Interviewer: The target is a nucleotidyltransferase domain-containing protein from Acidobacteriota: MYNSDMFDLELYKDEIALICKRFGIKKLEFFGSVLSEEFGEHSDIDCLITFDESDGNYFHRYFDLKYALEELLGRDVDIVVDSAIKNPYFRMAVDRSRQLVYAA

The starting minibinder is: QRFTRRERREIMRRFYAQARQVLRRARARGRLSPEEVERQLRGLQRMIEEAEGSARVFEQFLELYLRFLRQYQ

In silico complex, binder last:
């Protein structure tokens, strides 16, 4: 019997894609604890994103995306814009554990 | 280089004032509606509030602000 208690990305993939299309997201990946056995009832979901460069209005897209994902997933979502990562140690940590969820 | 909470607040106040002028000019030239200007400023204010308390959000603010300037200057 497979354990169904872990975070189930397949349950949400189609709705995440619709949200990403709506807010002009070129790529969205999960990273951090959501990909590990330590993910729990109170864990945040960490997302790494790239915006589609053809549309501006980045401030409202950032928060509208965040709130739509939080509503869908039932927990806090932290959005990290890939190009904004300046800390090399954080970049290394993200690169060790990331999973593609949506690509345009 | 890290910025203190006070330094982040001062920098973001300057950028908010600049953003208001950039958006006013874009609206006057027919590039944005009043509703779009309001939405942009509301999103910017929200990000500023979070960036004051978080150096990581402040770094993302700086990146997105540069993109904002490229779009509307």
């Amino acid at each position: 019997m497979y354990n169904s208690d872990m975070f189930d990305l397949e349950l949400y993939k189609d709705e995440i894609a619709l949200i990403c299309k709506r807010f002009g997201i070129k790529k969205l990946e999960f990273f951090g604890s959501v990909l590990s056995e330590e993910f729990g009832e109170h864990s945040d979901i960490d997302c790494l994103i790239t915006f589609d460069e053809s549309d501006g209005n980045y401030f409202h897209r950032y928060f509208d995306l965040k709130y739509a994902l939080e509503e869908l997933l039932g927990r806090d979502v932290d959005i990290v814009v890939d190009s904004a990562i300046k800390n090399p140690y954080f970049r290394m940590a993200v690169d060790r554990s990331r999973q593609l969820v949506y690509a345009a | 280089q890290r910025f203190t909470r006070r330094e982040r607040r001062e920098i973001m106040r300057r950028f908010y004032a600049q953003a208001r002028q950039v958006l006013r000019r874009a609206r006057a030239r027919g590039r944005l509606s009043p509703e779009e200007v309001e939405r942009q400023l509301r999103g910017l204010q929200r990000m500023i509030e979070e960036a004051e308390g978080s150096a990581r959000v402040f770094e993302q603010f700086l990146e997105l602000y540069l993109r904002f300037l490229r779009q509307y200057q």

Every structure and change in binding we discuss is computed rather than measured.

In the first round, does the binder substitution G43->A give tighter binding?

Designer: No, predicted binding is essentially unchanged. Glycine only grazes the target's F59 and F63, while alanine, in the binder's second helix, rests against target F59 and H60. The added methyl group fits without evident benefit, so the starting design stays.

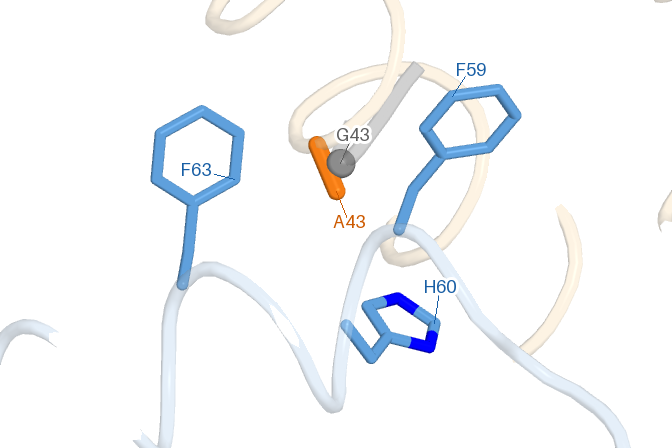
G43->A beside target F59, H60 and F63, with the old side chain gray, the new one orange and target residues blue. These views use one predicted model apiece and draw its polar contacts as dashes; the description keeps to bonds found in a majority of the models.

Interviewer: L44->M with L64->G binds about as well as the start. True or false?

Designer: False; predicted binding is far worse, and both are dropped. Binder L44 touches target F59, while L64, in the third helix, sits among the target's F51, Y58, F59 and Y62. The variant cannot be placed reliably. Removing leucine from that aromatic cluster is a plausible cause, though this round cannot separate the substitutions.

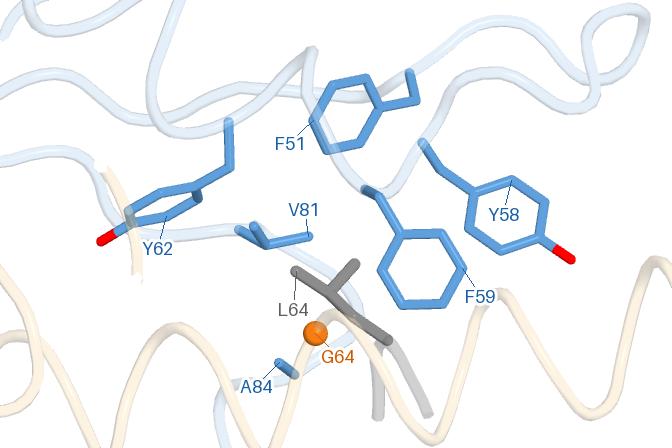
L64->G among target F51, Y58, F59 and Y62.

Interviewer: Does E50->D with L64->A leave binding unchanged?

Designer: No, computed binding falls sharply, and neither is kept. No dependable bound arrangement emerges. Both side chains get shorter, so aspartate may fail to reach target F63 as E50 does, and alanine probably fills too little of leucine's space.

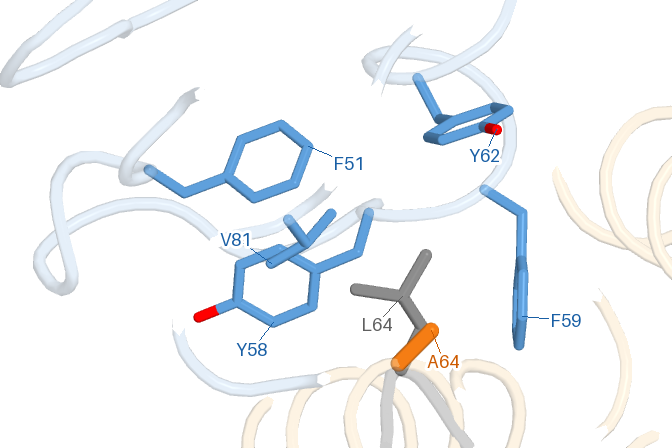
L64->A overlaid on the earlier pose, near target F51, Y58, F59 and Y62.

Interviewer: Does R67->K bind the target more tightly?

Designer: Yes, it is predicted to, and it becomes the best design so far. On the third helix, lysine keeps arginine's salt bridge to target E53 and its contact with Y58, but loses the hydrogen bond to target S83. These contacts don't explain the gain.

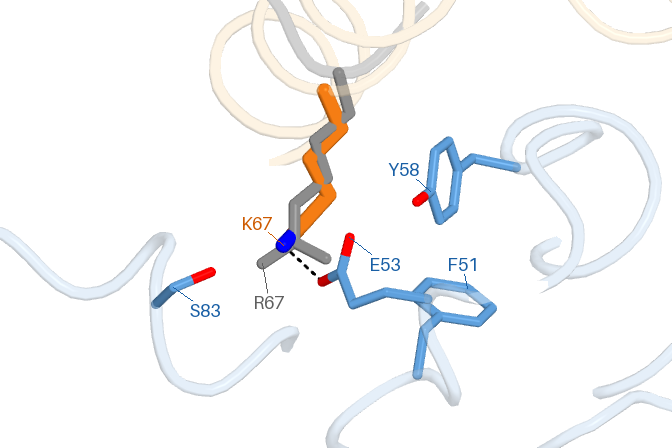
R67->K with target E53, Y58 and S83.

Interviewer: L64->E and the best design so far bind about equally. True or false?

Designer: False; the variant is expected to bind far worse and is discarded. Leucine here touches target V81 as well as the aromatic cluster, whereas glutamate yields no trustworthy complex. Burying a charge in such a greasy pocket is probably too costly.

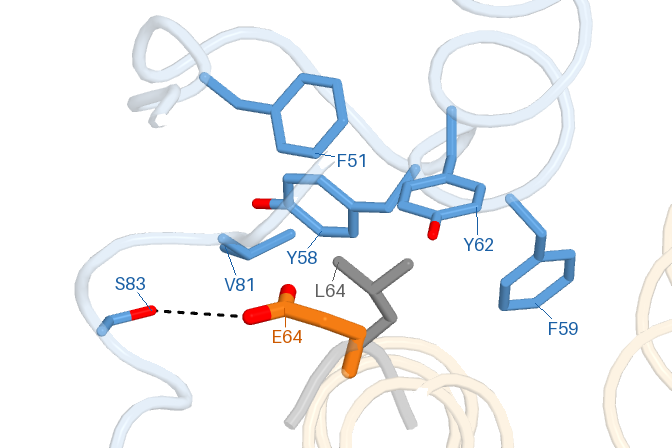
L64->E among target F51, Y58, F59, Y62 and V81.

Interviewer: Is binding unchanged by E63->L with L64->Y?

Designer: No, predicted binding drops steeply, so both are set aside. Binder E63 hydrogen-bonds to target S83 and lies against A84; the variant's contacts are uncertain. Leucine's side chain cannot make that bond, and tyrosine may be too bulky for the pocket. Either could contribute.

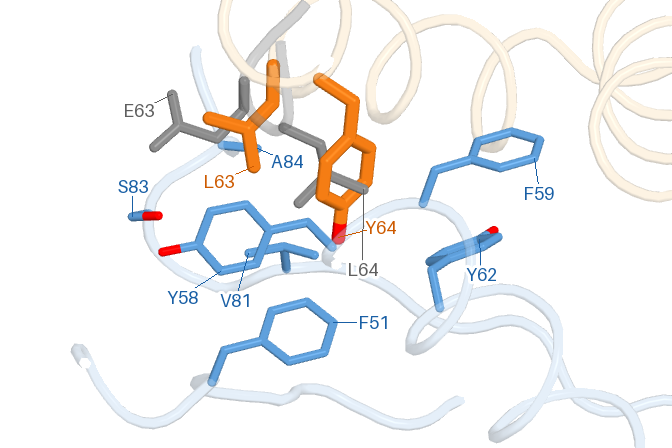
E63->L and L64->Y near target Y58, F59, Y62, S83 and A84.

Interviewer: Does E63->D tighten binding?

Designer: No, modelled binding is about the same, and E63 stays. The shorter acid still bonds to target S83 and touches A84, so either length seems to serve. Elsewhere, small gains, including binder Y72 meeting target G56, accompany the loss of binder L64's contact with target Y62.

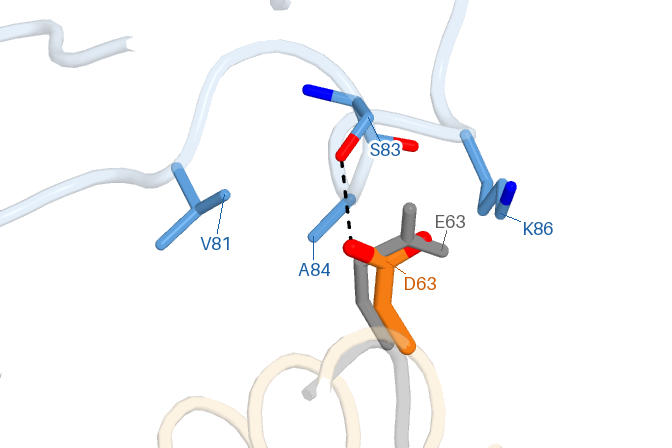
E63->D beside target S83 and A84.

Interviewer: F61->Y with Q71->T makes little difference. True or false?

Designer: False; computed binding is much weaker, and neither carries forward. On the third helix, F61 leans on target F59 and Q71 on target G56. The added hydroxyl might disturb nonpolar packing, or branched threonine might strain the helix, but without a reliable structure the cause remains open.

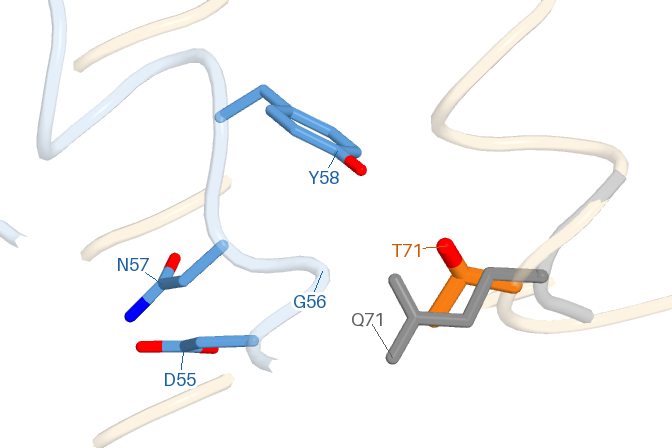
Q71->T near target G56 and N57.

Interviewer: Does K67->Q leave binding as it is?

Designer: No, predicted binding goes far down, so lysine stays. Glutamine still touches target Y58 but loses the salt bridge to E53. Binder M47 also loses target F59, and new hydrogen bonds from binder Q40 and Q60 don't compensate. Since both lysine and arginine make that bridge, positive charge probably matters here.

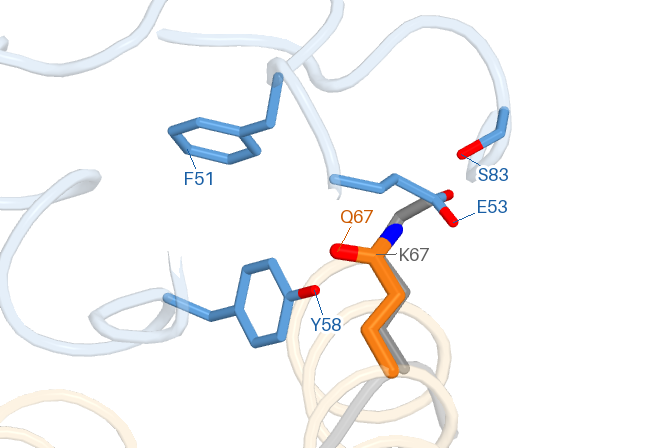
K67->Q with target E53 and Y58.

Interviewer: Does the G43->V variant bind more tightly?

Designer: No, it is predicted to bind about equally and isn't kept. Valine settles against target F59, H60 and F63, which glycine hardly reaches. As with alanine, extra contact here brings no clear reward.

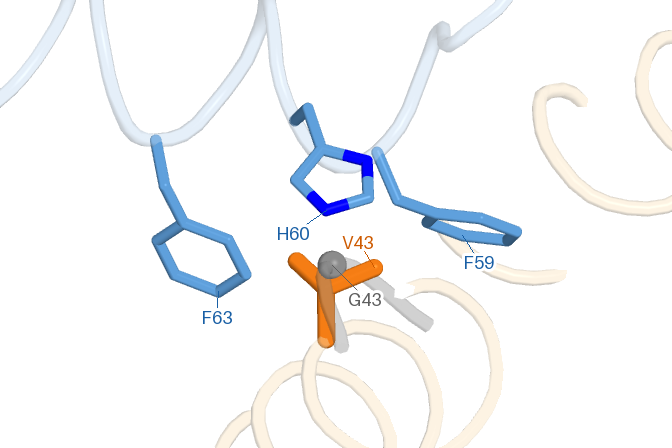
G43->V beside target F59, H60 and F63.

Interviewer: R56->E with E59->D matches the best design so far. True or false?

Designer: False; modelled binding is worse, and both are dropped. Binder R56, on the third helix, forms a salt bridge with target D78, while glutamate holds no stable contact. Binder residue 59 only brushes target A84 either way. The charge reversal is the likelier cause, though it isn't tested alone.

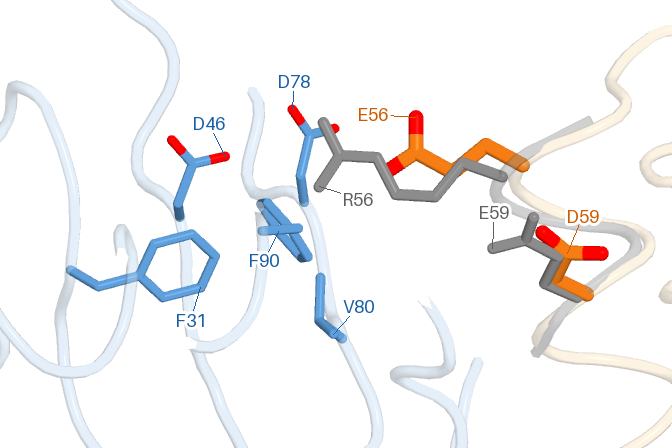
R56->E and E59->D near target D46, D78 and F90.

Interviewer: Does Q40->M leave binding unchanged?

Designer: Yes, essentially unchanged in the prediction, so glutamine remains. Both side chains lie against N57 in a target loop, suggesting that a greasier residue at this second-helix position gains little.

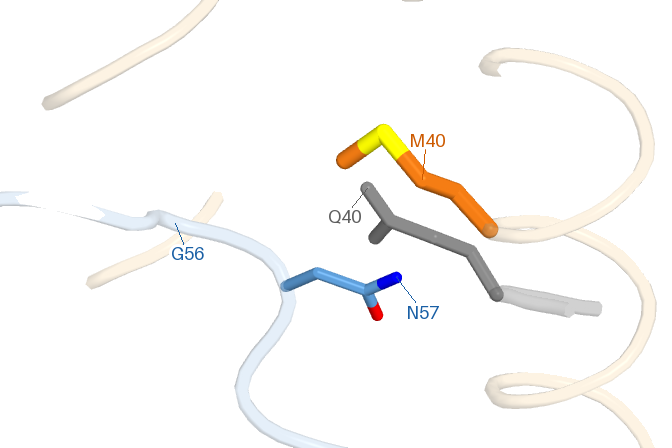
Q40->M beside target G56 and N57.

Interviewer: Does Q40->E with G43->A bind more tightly?

Designer: Yes, predicted binding improves, and both join K67 in the best design so far. Glutamate keeps the contact with target N57, adds F59, and hydrogen-bonds to the target backbone at Y58, F59 and H60, and to the H60 side chain. A carboxylate suits the exposed amide groups where a helix begins. Binder A43 rests on target F59 and H60. Alanine alone made little difference earlier, which points toward glutamate, though they may cooperate.

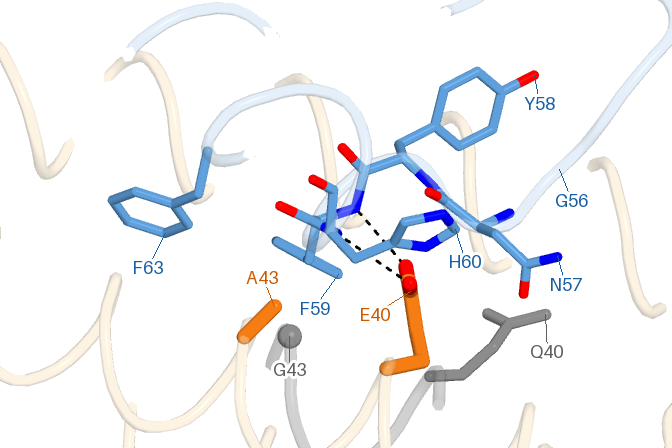
Q40->E and G43->A with target N57, Y58, F59 and H60.

Interviewer: E40->K with Y72->F binds about equally well. True or false?

Designer: False; it is computed to bind far worse and is discarded. Lysine bonds to target N57 but loses glutamate's whole hydrogen-bond network, presumably because it cannot accept those bonds. Phenylalanine lacks the hydroxyl through which binder Y72 bonds to target N57. Binder Q60 also loses bonds to target Y62 and I79, so several losses may add up.

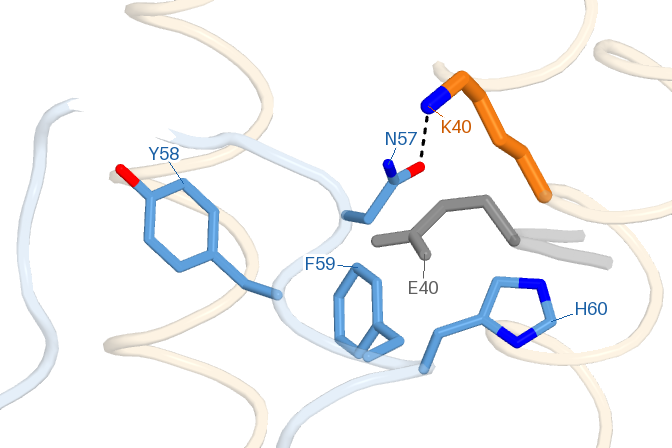
E40->K with target N57, Y58, F59 and H60.

Interviewer: Does L44->M by itself leave binding unchanged?

Designer: No, predicted binding goes up, and methionine is carried forward. Like leucine, it presses on target F59, while binder F68 loses contact with that ring. The flexible side chain may fit better, but the contacts alone don't account for the improvement.

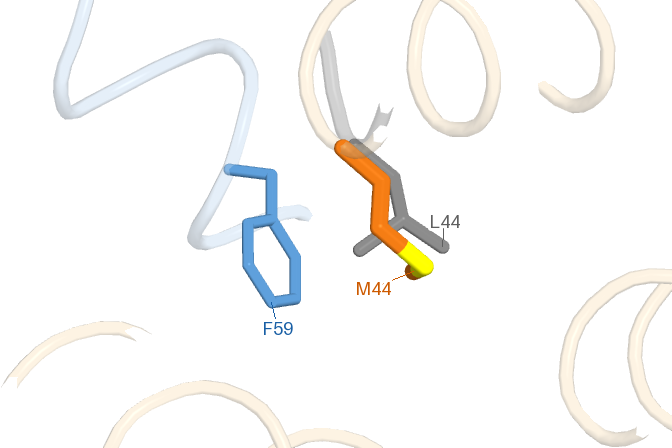
L44->M beside target F59.

Interviewer: Does L64->G alone give tighter binding?

Designer: No, expected binding is far weaker, so leucine stays. Without its side chain against target F51, F59, Y62 and V81, the binder has no convincing placement. This isolates the need for packing here and suggests that glycine also caused the drop when paired with L44->M.

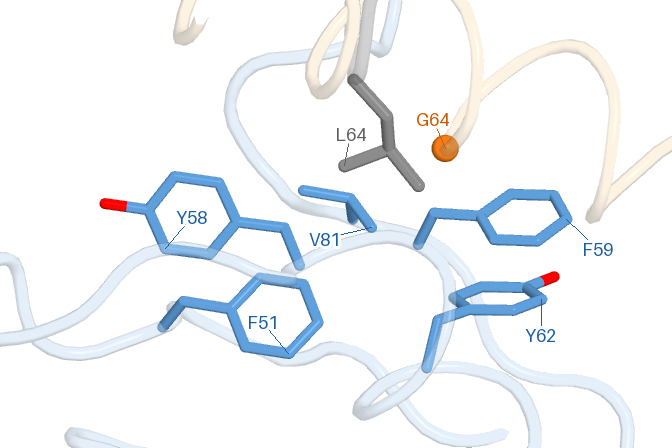
L64->G among target F51, F59, Y62 and V81.

Interviewer: R56->Q with L64->G binds about as well as the best design so far. True or false?

Designer: False; predicted binding is far worse, and neither is kept. The bound arrangement is again uncertain. Binder R56 pairs with target D78 and touches F90, and neutral glutamine cannot make that salt bridge, but losing L64 could explain the result by itself.

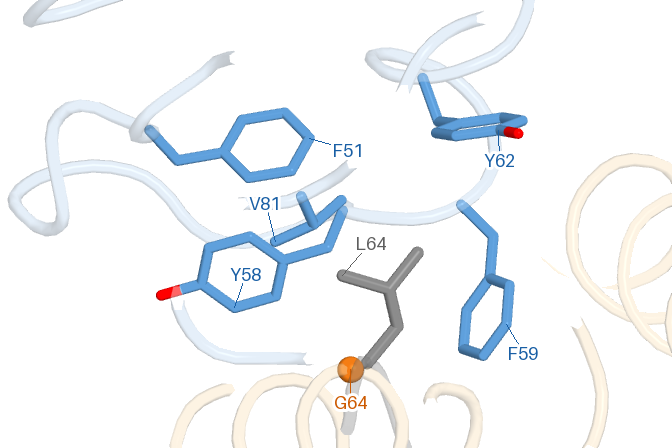
L64->G overlaid on the earlier pose, near target F51, F59, Y62 and V81.

Interviewer: Which design is best overall?

Designer: The one carrying Q40->E, G43->A, L44->M and R67->K. It is predicted to bind far better than the start, with a confidently modelled interface.

Its sequence is: QRFTRRERREIMRRFYAQARQVLRRARARGRLSPEEVERELRAMQRMIEEAEGSARVFEQFLELYLKFLRQYQ

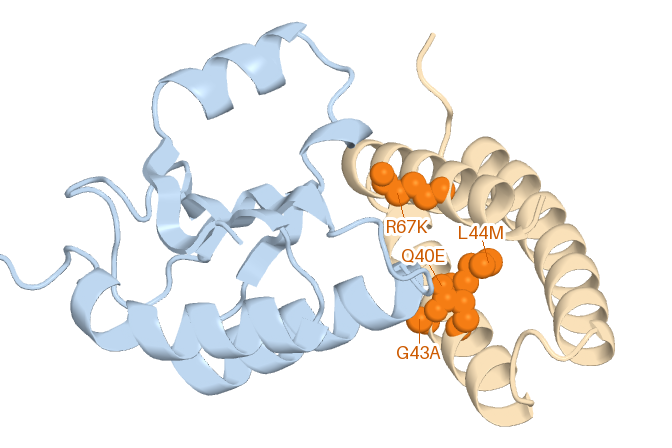
The whole final complex, with the target pale blue, the binder pale orange and side chains that differ from the start as orange spheres.

Interviewer: What does this target want from a binder?

Designer: The predictions favor a nonpolar core with well-placed charges around it. Binder L64 fills the pocket of target F51, F59, Y62 and V81, while binder M44, M47, F61 and Y65 surround target F59. At the edges, they favor glutamate at binder position 40 for the start of the target helix, lysine at 67 for target E53, and probably arginine at 56 for target D78. Binder position 43 tolerates glycine, alanine or valine, and 63 takes either acid.

They argue against shrinking or charging binder L64 and against neutralizing K67. Less certainly, because the substitutions come in pairs, they also disfavor tyrosine at 64, reversed charges at 40 or 56, and F61->Y combined with Q71->T.